Substitutions in a nanobody against a PucR helix-turn-helix protein

The target was a PucR C-terminal helix-turn-helix domain-containing protein from Eubacteriales, and the sequence used may represent a single domain of it.

Target sequence: MDKNLLHTGISFIENDLNISKTSSYLFLHRNTLIYRLEKIKEILGLDIKTFKDAFIFYISIKSYFISKP

Starting nanobody (VHH) sequence: QVQLQESGGGSVQAGGSLKLSCAASGRTIIVKAIGWFRQAPGQDREFVATIYWDGFTEYADSVKGRFTISRDNAKNTGYLQMNSLKPEDTAVYYCAANVRYSDGGSDLEEYWGQGTQVTVSS

Computed backbone of the complex, before any changes:
């Protein structure tokens, strides 16, 4: 899984599942962010625009970034 | 209000190195993300690199392994170390930052620098 894609998912969740706020934070056009969220769904089977899948994604992936020094 | 000042641009022979700086100044601020973009004459602006508050970095494929982005939080300054420069790296390089004011909510404001010229001669 591309680390940039995982970081996009974490950033989306940490920006309140808000497309506009997240795209601004990442310096991305909204359409690019939407494409990346669809890639996450394609690869992991998780639609992180929904609370249940965002929760699963966050607890599973956030530990990966927390463990970095 | 916040201002971004780029520095470190110039002319260099192919294979050379340059280090760009982007200093954010203003009232009490938290710089959440710093990015570098470039634009050659007649071309669209191209993403180069970004460093985020959590330390994560992202690079365009064309610069991976040659460019390194870093930041100094104490100085609110980002850096782009550019090694093994090629003539195709010739462009105006722009710094961009997403900034949160310490006395504000979670809203981010996006700022851009004026640009600095990088010229790489063959």
């Amino acid at each position: 899984m591309d680390k940039n894609l995982l970081h996009t998912g974490i950033s989306f969740i940490e920006n309140d599942l808000n497309i506009s706020k997240t795209s601004s934070y990442l310096f991305l056009h909204r359409n690019t962010l939407i494409y990346r969220l669809e890639k996450i769904k394609e690869i992991l089977g998780l639609d992180i625009k929904t609370f249940k899948d965002a929760f699963i994604f966050y607890i599973s992936i956030k530990s990966y970034f927390i463990s970095k020094p | 209000q916040v201002q971004l000042q780029e520095s470190g641009g110039g002319s260099v022979q192919a294979g050379g190195s340059l280090k760009l700086s982007c200093a954010a100044s203003g009232r009490t601020i938290i710089v959440k993300a710093i990015g570098w973009f470039r634009q050659a004459p007649g071309q669209d602006r191209e993403f180069v690199a970004t460093i985020y508050w959590d330390g994560f970095t992202e690079y365009a494929d064309s610069v991976k392994g040659r460019f390194t982005i870093s930041r100094d939080n104490a100085k609110n300054t980002g850096y782009l170390q550019m090694n093994s420069l090629k003539p195709e790296d010739t462009a105006v390089y722009y710094c961009a930052a997403n900034v949160r004011y310490s006395d504000g909510g979670s809203d981010l404001e996006e700022y851009w620098g004026q640009g600095t010229q990088v010229t790489v001669s063959s």

The site was a largely helical surface, with target K3, N4 and H7 in one segment and K21, S24, Y25 and L26 in another, followed by the loop residue F27. Both chains are numbered sequentially, without an antibody numbering scheme. All structures and binding changes were computed predictions, and none was measured.

In the starting model, binder A33, F37, T50, A96, N98 and E110 surrounded target F27, while binder K32, Y52 and L108 lay against target Y25. The binder's CDR2 loop covered the segment around target H7. Each design was made from, and compared with, the current lead, which at first was the starting nanobody.

Design 1. The binder substitution G35->D, in CDR1, gave a design expected to be a weaker binder than the current lead. G35 had only grazed target F27, and the variant could not be placed on the target with confidence. Aspartate adds bulk and charge where glycine has no side chain, which probably suited the surroundings of a nonpolar ring poorly. It was not kept.

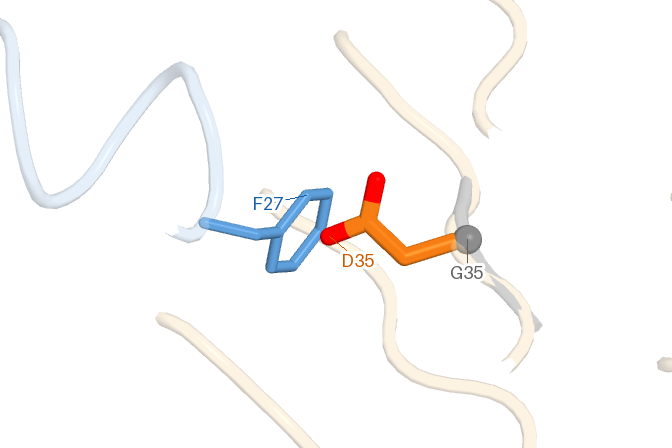
Binder G35->D laid onto the current lead's pose near target F27, with the old residue in gray, the new side chain in orange and the target in blue. The close-ups each come from a single predicted structure, whose polar contacts are dashed; a bond that most other predictions lack is treated as absent in the text.

Design 2. With I34->Y in CDR1 and Y52->F and F56->D in CDR2, the nanobody was expected to bind more weakly. Binder I34 had scarcely reached target F27, whereas Y52 had rested against target H7, Y25 and L26, and F56 against target K3, N4, H7 and F65. No reliable complex emerged, and the set was dropped. Trading the broad ring of F56 for a small carboxylate was a plausible cause, but the three effects could not be separated.

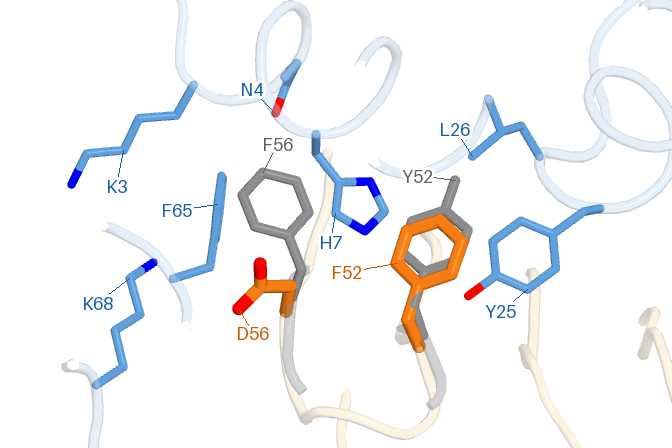
Binder Y52->F and F56->D laid onto the current lead's pose, with target K3, N4, H7, Y25, L26, F65 and K68.

Design 3. Combining A33->G, F56->I and S106->N, one in each CDR, was expected to yield a weaker binder. In the current lead, binder A33 touched target F27, F56 covered the patch around target H7, and S106 hydrogen-bonded to target K21. The variant's placement was uncertain, and it was discarded. Losing a methyl group, losing a ring or lengthening a hydrogen-bonding side chain could each have loosened the fit.

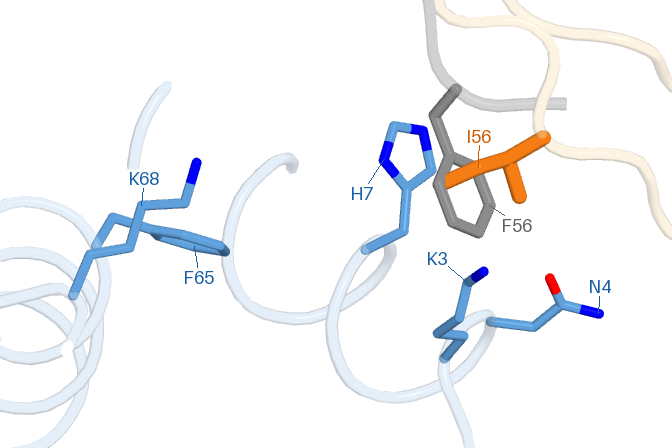
Binder F56->I with target K3, N4, H7, F65 and K68.

Design 4. This design carried T50->V and D54->Y in CDR2 with N98->M in CDR3, and was expected to be a weaker binder. Binder T50 and N98 had flanked target F27, N98 had hydrogen-bonded to the backbone of target S24 and Y25, and D54 had bonded to target H7. Methionine lacks the amide that suits asparagine to backbone bonding, but with several changes and no dependable model of the complex, that explanation remained tentative. The current lead stood.

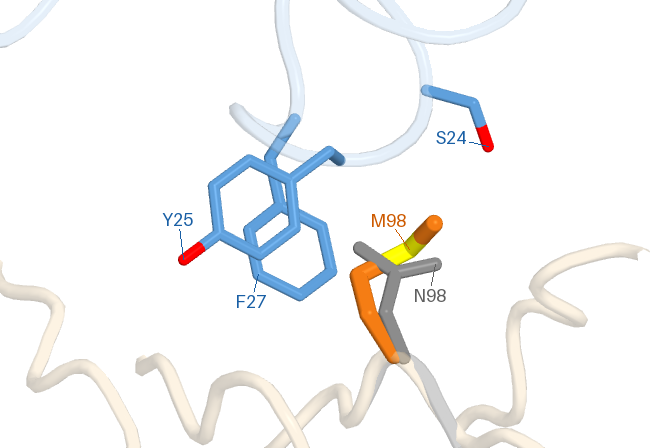
Binder N98->M superimposed on the current lead's pose, with target S24, Y25 and F27.

Design 5. After A97->Y in CDR3, the nanobody was expected to bind about as well as the current lead. Binder A97 had made only marginal contact with target F27, and the tyrosine found no consistent partner on the target. Elsewhere, binder W53 gained a hydrogen bond to target Y25, with no evident net benefit. The substitution was not carried forward.

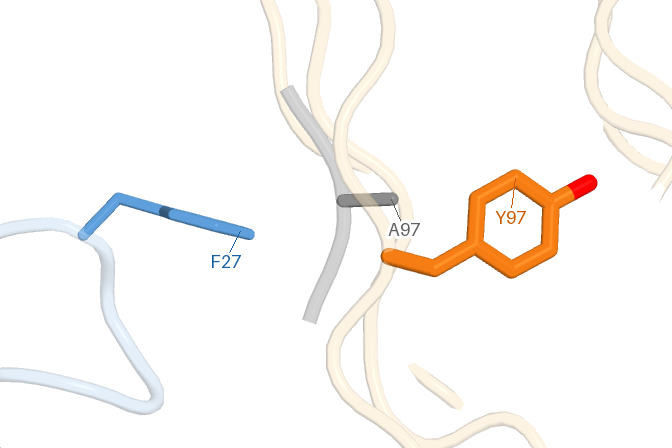
Binder A97->Y with target F27.

Design 6. A33->Y in CDR1 was expected to make the nanobody a weaker binder. The methyl group of binder A33 had sat directly against target F27, and with tyrosine there the binding arrangement became uncertain. A large ring probably could not fit in the space available beside F27, and alanine was retained.

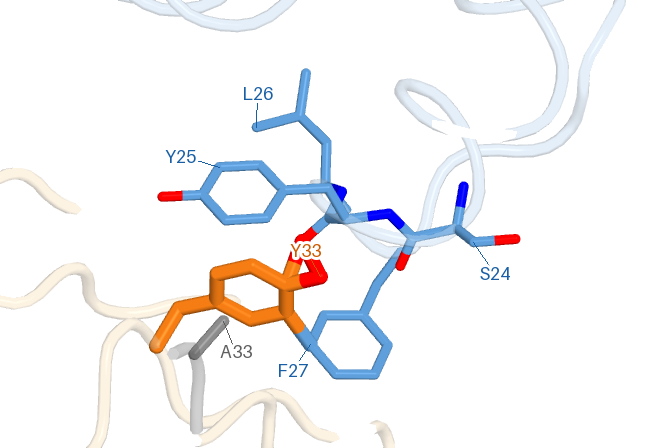
Binder A33->Y with target S24, Y25, L26 and F27.

Design 7. The CDR3 substitution A97->L produced what was expected to be a weaker binder, and it was set aside. Binder A97 had merely brushed target F27, yet the leucine variant could not be positioned reliably. The contacts did not explain this, and neither did size alone, since the larger tyrosine had been tolerated.

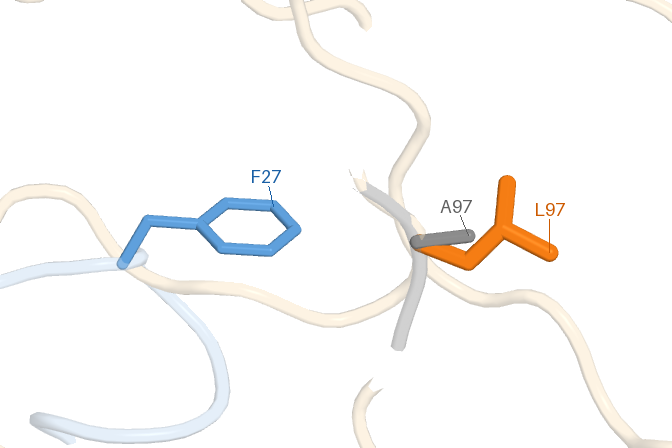
Binder A97->L laid onto the current lead's pose, with target F27.

Design 8. With N98->K in CDR3, the design was expected to be a comparable binder. Lysine preserved the hydrogen bond to the backbone of target S24 and the contact with F27, added a bond to the S24 side chain, and lay against Y25 instead of bonding to its backbone. Binder F56 lost contact with target F65. A flexible chain with a polar tip apparently could stand in for asparagine, but the current lead did not change.

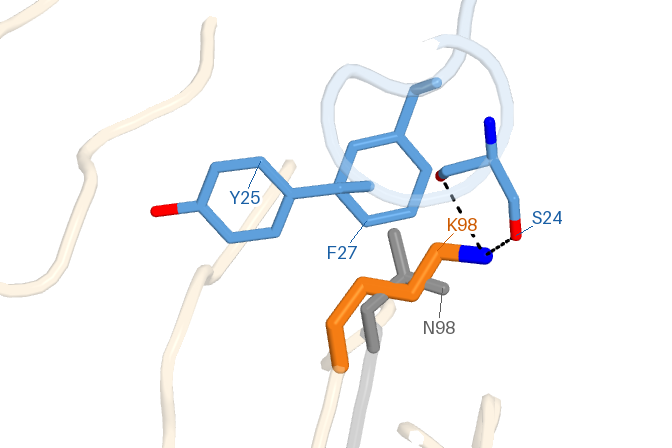
Binder N98->K with target S24, Y25 and F27.

Design 9. Y52->K in CDR2 left the nanobody an expected weaker binder. Binder Y52 had spanned target H7, Y25 and L26, linking the two segments of the site, and the lysine variant gave no trustworthy complex. A narrow, charged side chain probably could not replace that flat aromatic surface. Tyrosine stayed.

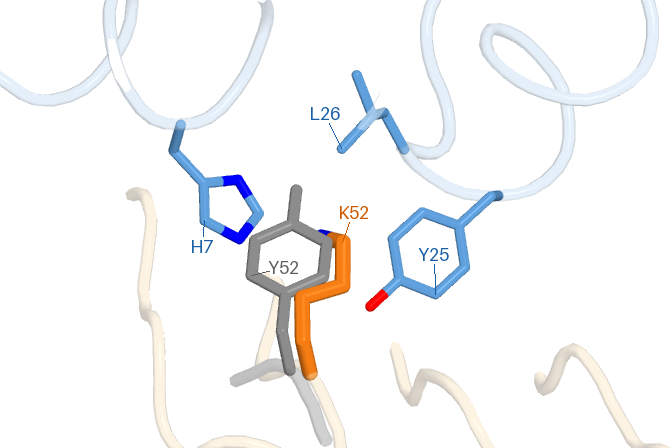
Binder Y52->K with target H7, Y25 and L26.

Design 10. Combining A33->S, D54->S and A97->V, one in each CDR, was expected to yield a stronger binder. Binder S33 still touched target F27, and now also lay against target Y25 and hydrogen-bonded to its backbone. Binder S54 gave up the bond to target H7, while V97 remained at the fringe of F27. Binder S106 gained a backbone hydrogen bond with target K21, L108 came against K21, and N98 lost its bond to the Y25 backbone. Serine plausibly helped at position 33 by adding a hydroxyl with little bulk, although its share was not isolated. This design became the current lead, with all three substitutions.

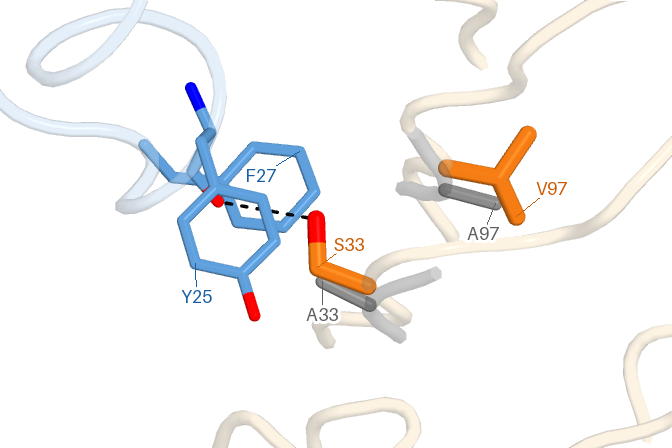
Binder A33->S and A97->V with target Y25 and F27.

Design 11. E58->Q in CDR2 left expected binding essentially unchanged. Binder E58 had touched target N4 and formed a salt bridge with target R36. Neutral glutamine lost the bridge but stayed against N4 and hydrogen-bonded to it. Either the new bond compensated or the salt bridge had contributed little. The current lead kept its glutamate.

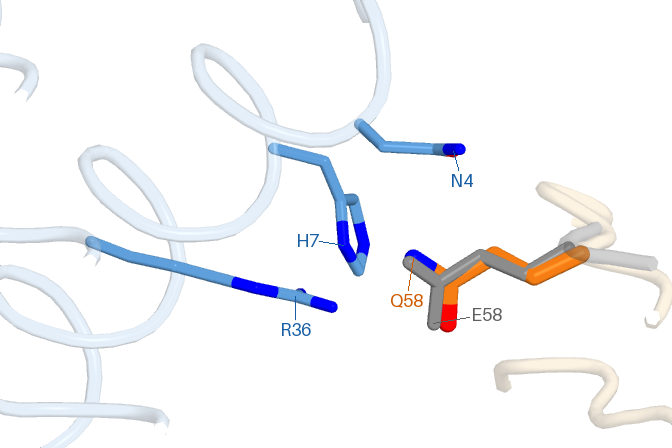
Binder E58->Q with target N4, H7 and R36.

Design 12. K32->R and S33->G in CDR1, together with N98->R in CDR3, were expected to make a much weaker binder. Binder K32 and S33 had both engaged target Y25, and N98 had hydrogen-bonded to target S24 and touched F27. No convincing arrangement was found for the variant, which was rejected. Glycine removed the hydroxyl at position 33, and the arginines may have crowded the site, but no single substitution could be blamed.

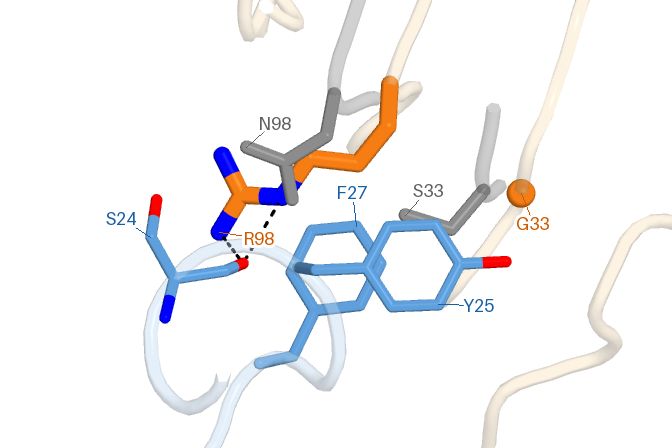
Binder N98->R and S33->G with target S24, Y25 and F27.

Design 13. With W53->D in CDR2, the nanobody was expected to be a much stronger binder. Binder W53 had made no lasting contact with the target in the current lead, whereas aspartate hydrogen-bonded to target Y25. Binder N98 also settled against target S24. A carboxylate is a good acceptor for a tyrosine hydroxyl, so the gain probably reflected a specific polar partner replacing a bulky, unengaged ring. The design became the current lead.

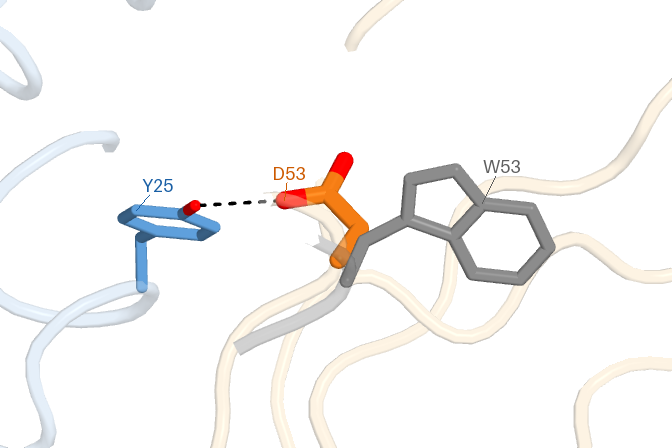
Binder W53->D with target Y25.

Design 14. F56->M in CDR2 gave a design expected to be a far weaker binder, and phenylalanine was retained. Both side chains lay against target K3, N4 and H7, so the contact partners did not account for the difference. A rigid, flat ring may have fitted this surface, especially the histidine, more closely than flexible methionine did.

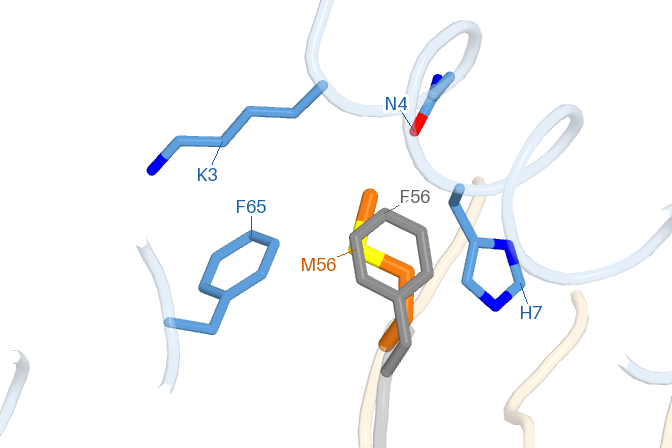
Binder F56->M with target K3, N4, H7 and F65.

Design 15. The CDR3 substitution N98->T was expected to produce a stronger binder. Threonine stayed against target S24 and F27 but lacked asparagine's hydrogen bond to the S24 backbone, so no new contact explained the gain. Its compact, branched side chain may have fitted better beside F27, with a methyl group suited to the ring. T98 was carried forward in the current lead.

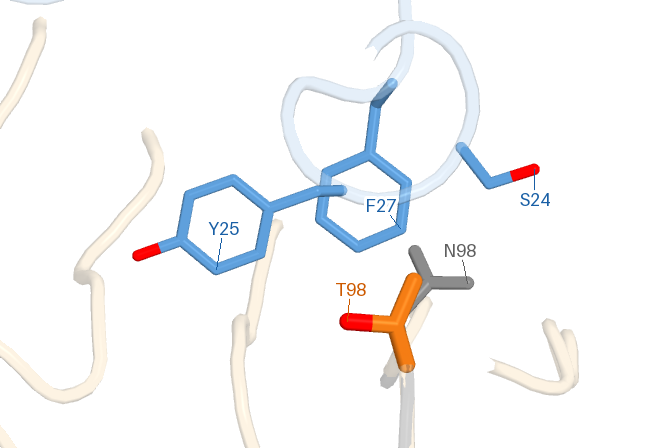
Binder N98->T with target S24, Y25 and F27.

Design 16. After S33->V in CDR1, the nanobody was expected to be a much weaker binder. Binder S33 had nestled against target Y25 and F27 while bonding to the Y25 backbone, and the valine variant had no well-defined placement. Valine's side chain cannot make that bond, and its branching probably crowded a position where alanine had fitted. It was not adopted.

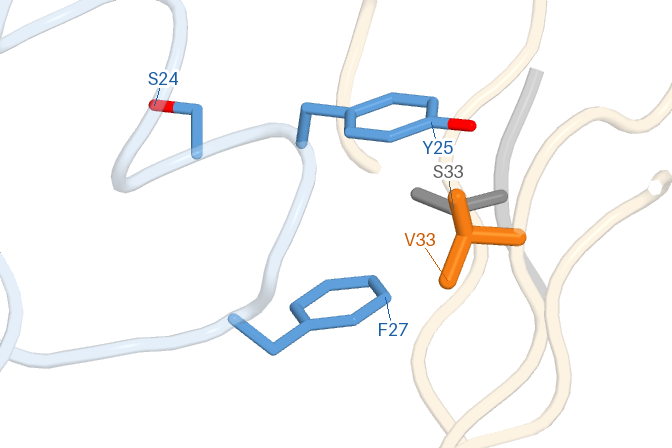
Binder S33->V with target S24, Y25 and F27.

Design 17. S33->W, at the same position, was expected to give a far weaker binder. The largest side chain replaced a small one tucked against target Y25 and F27, and the complex could no longer be modelled with confidence. Together with the tyrosine and valine results, this suggested a tight limit on space. Serine remained.

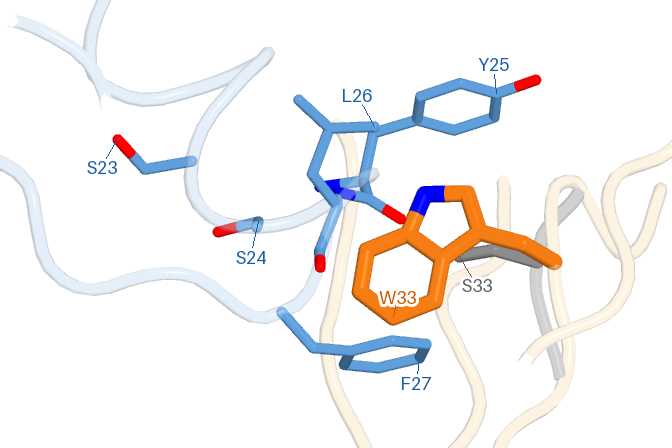
Binder S33->W laid onto the current lead's pose, with target S23, S24, Y25, L26 and F27.

Design 18. With S33->N in CDR1 and T98->I and S106->T in CDR3, the design was expected to be a weaker binder. Binder N33 kept the bond to the target Y25 backbone and the contact with F27, but no longer lay against Y25. Binder I98 touched target Y25 as well as S24 and F27, T106 preserved the bonds to target K21, and E110 lost contact with F27. Each replacement was larger, and together they may have disturbed the fit around F27. None was kept.

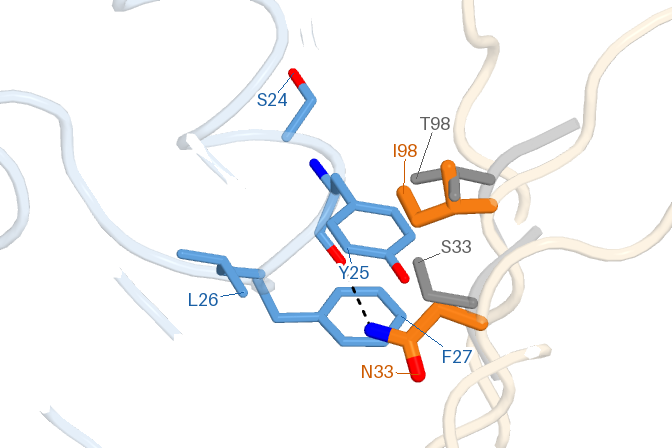
Binder S33->N and T98->I with target S24, Y25, L26 and F27.

The best design overall was design 15, which carried A33->S, W53->D, D54->S, A97->V and N98->T. Its interface was predicted with confidence, and it was expected to be a much stronger binder than the starting nanobody.

Final sequence: QVQLQESGGGSVQAGGSLKLSCAASGRTIIVKSIGWFRQAPGQDREFVATIYDSGFTEYADSVKGRFTISRDNAKNTGYLQMNSLKPEDTAVYYCAVTVRYSDGGSDLEEYWGQGTQVTVSS

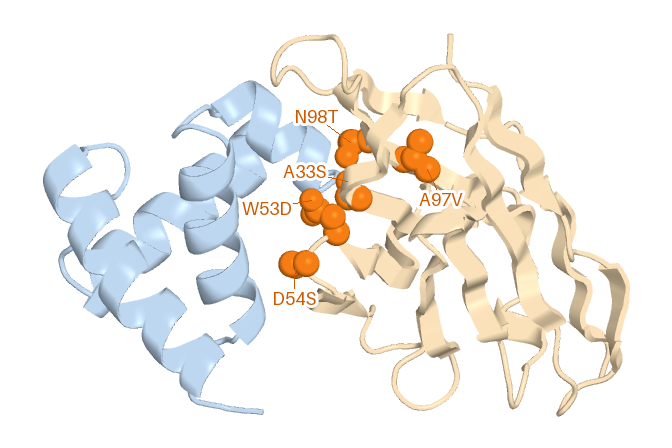
The whole final complex, with the target in pale blue, the binder in pale orange and the side chains that differ from the start as orange spheres.

The predictions favored a binder that enclosed target F27 and offered target Y25 both packing and hydrogen bonds. Binder S33, F37, T50, A96, T98 and E110 surrounded F27. Binder K32, Y52 and L108 lay against Y25, while S33 bonded to its backbone and D53, the most beneficial single substitution, to its side chain. Binder S106 and E110 added hydrogen bonds to target K21 and S24, respectively. The preferred side chains were a small one at binder position 33, ideally serine, a short hydrogen-bond acceptor at 53, compact threonine at 98, and aromatic rings at 52 and 56 against the surface around target H7. The salt bridge from position 58 and the hydrogen bond from position 54 appeared dispensable. The predictions disfavored bulky or branched residues at 33, aspartate at 35, leucine at 97, and loss of the ring at 52 or 56, even when the replacement reached the same target residues.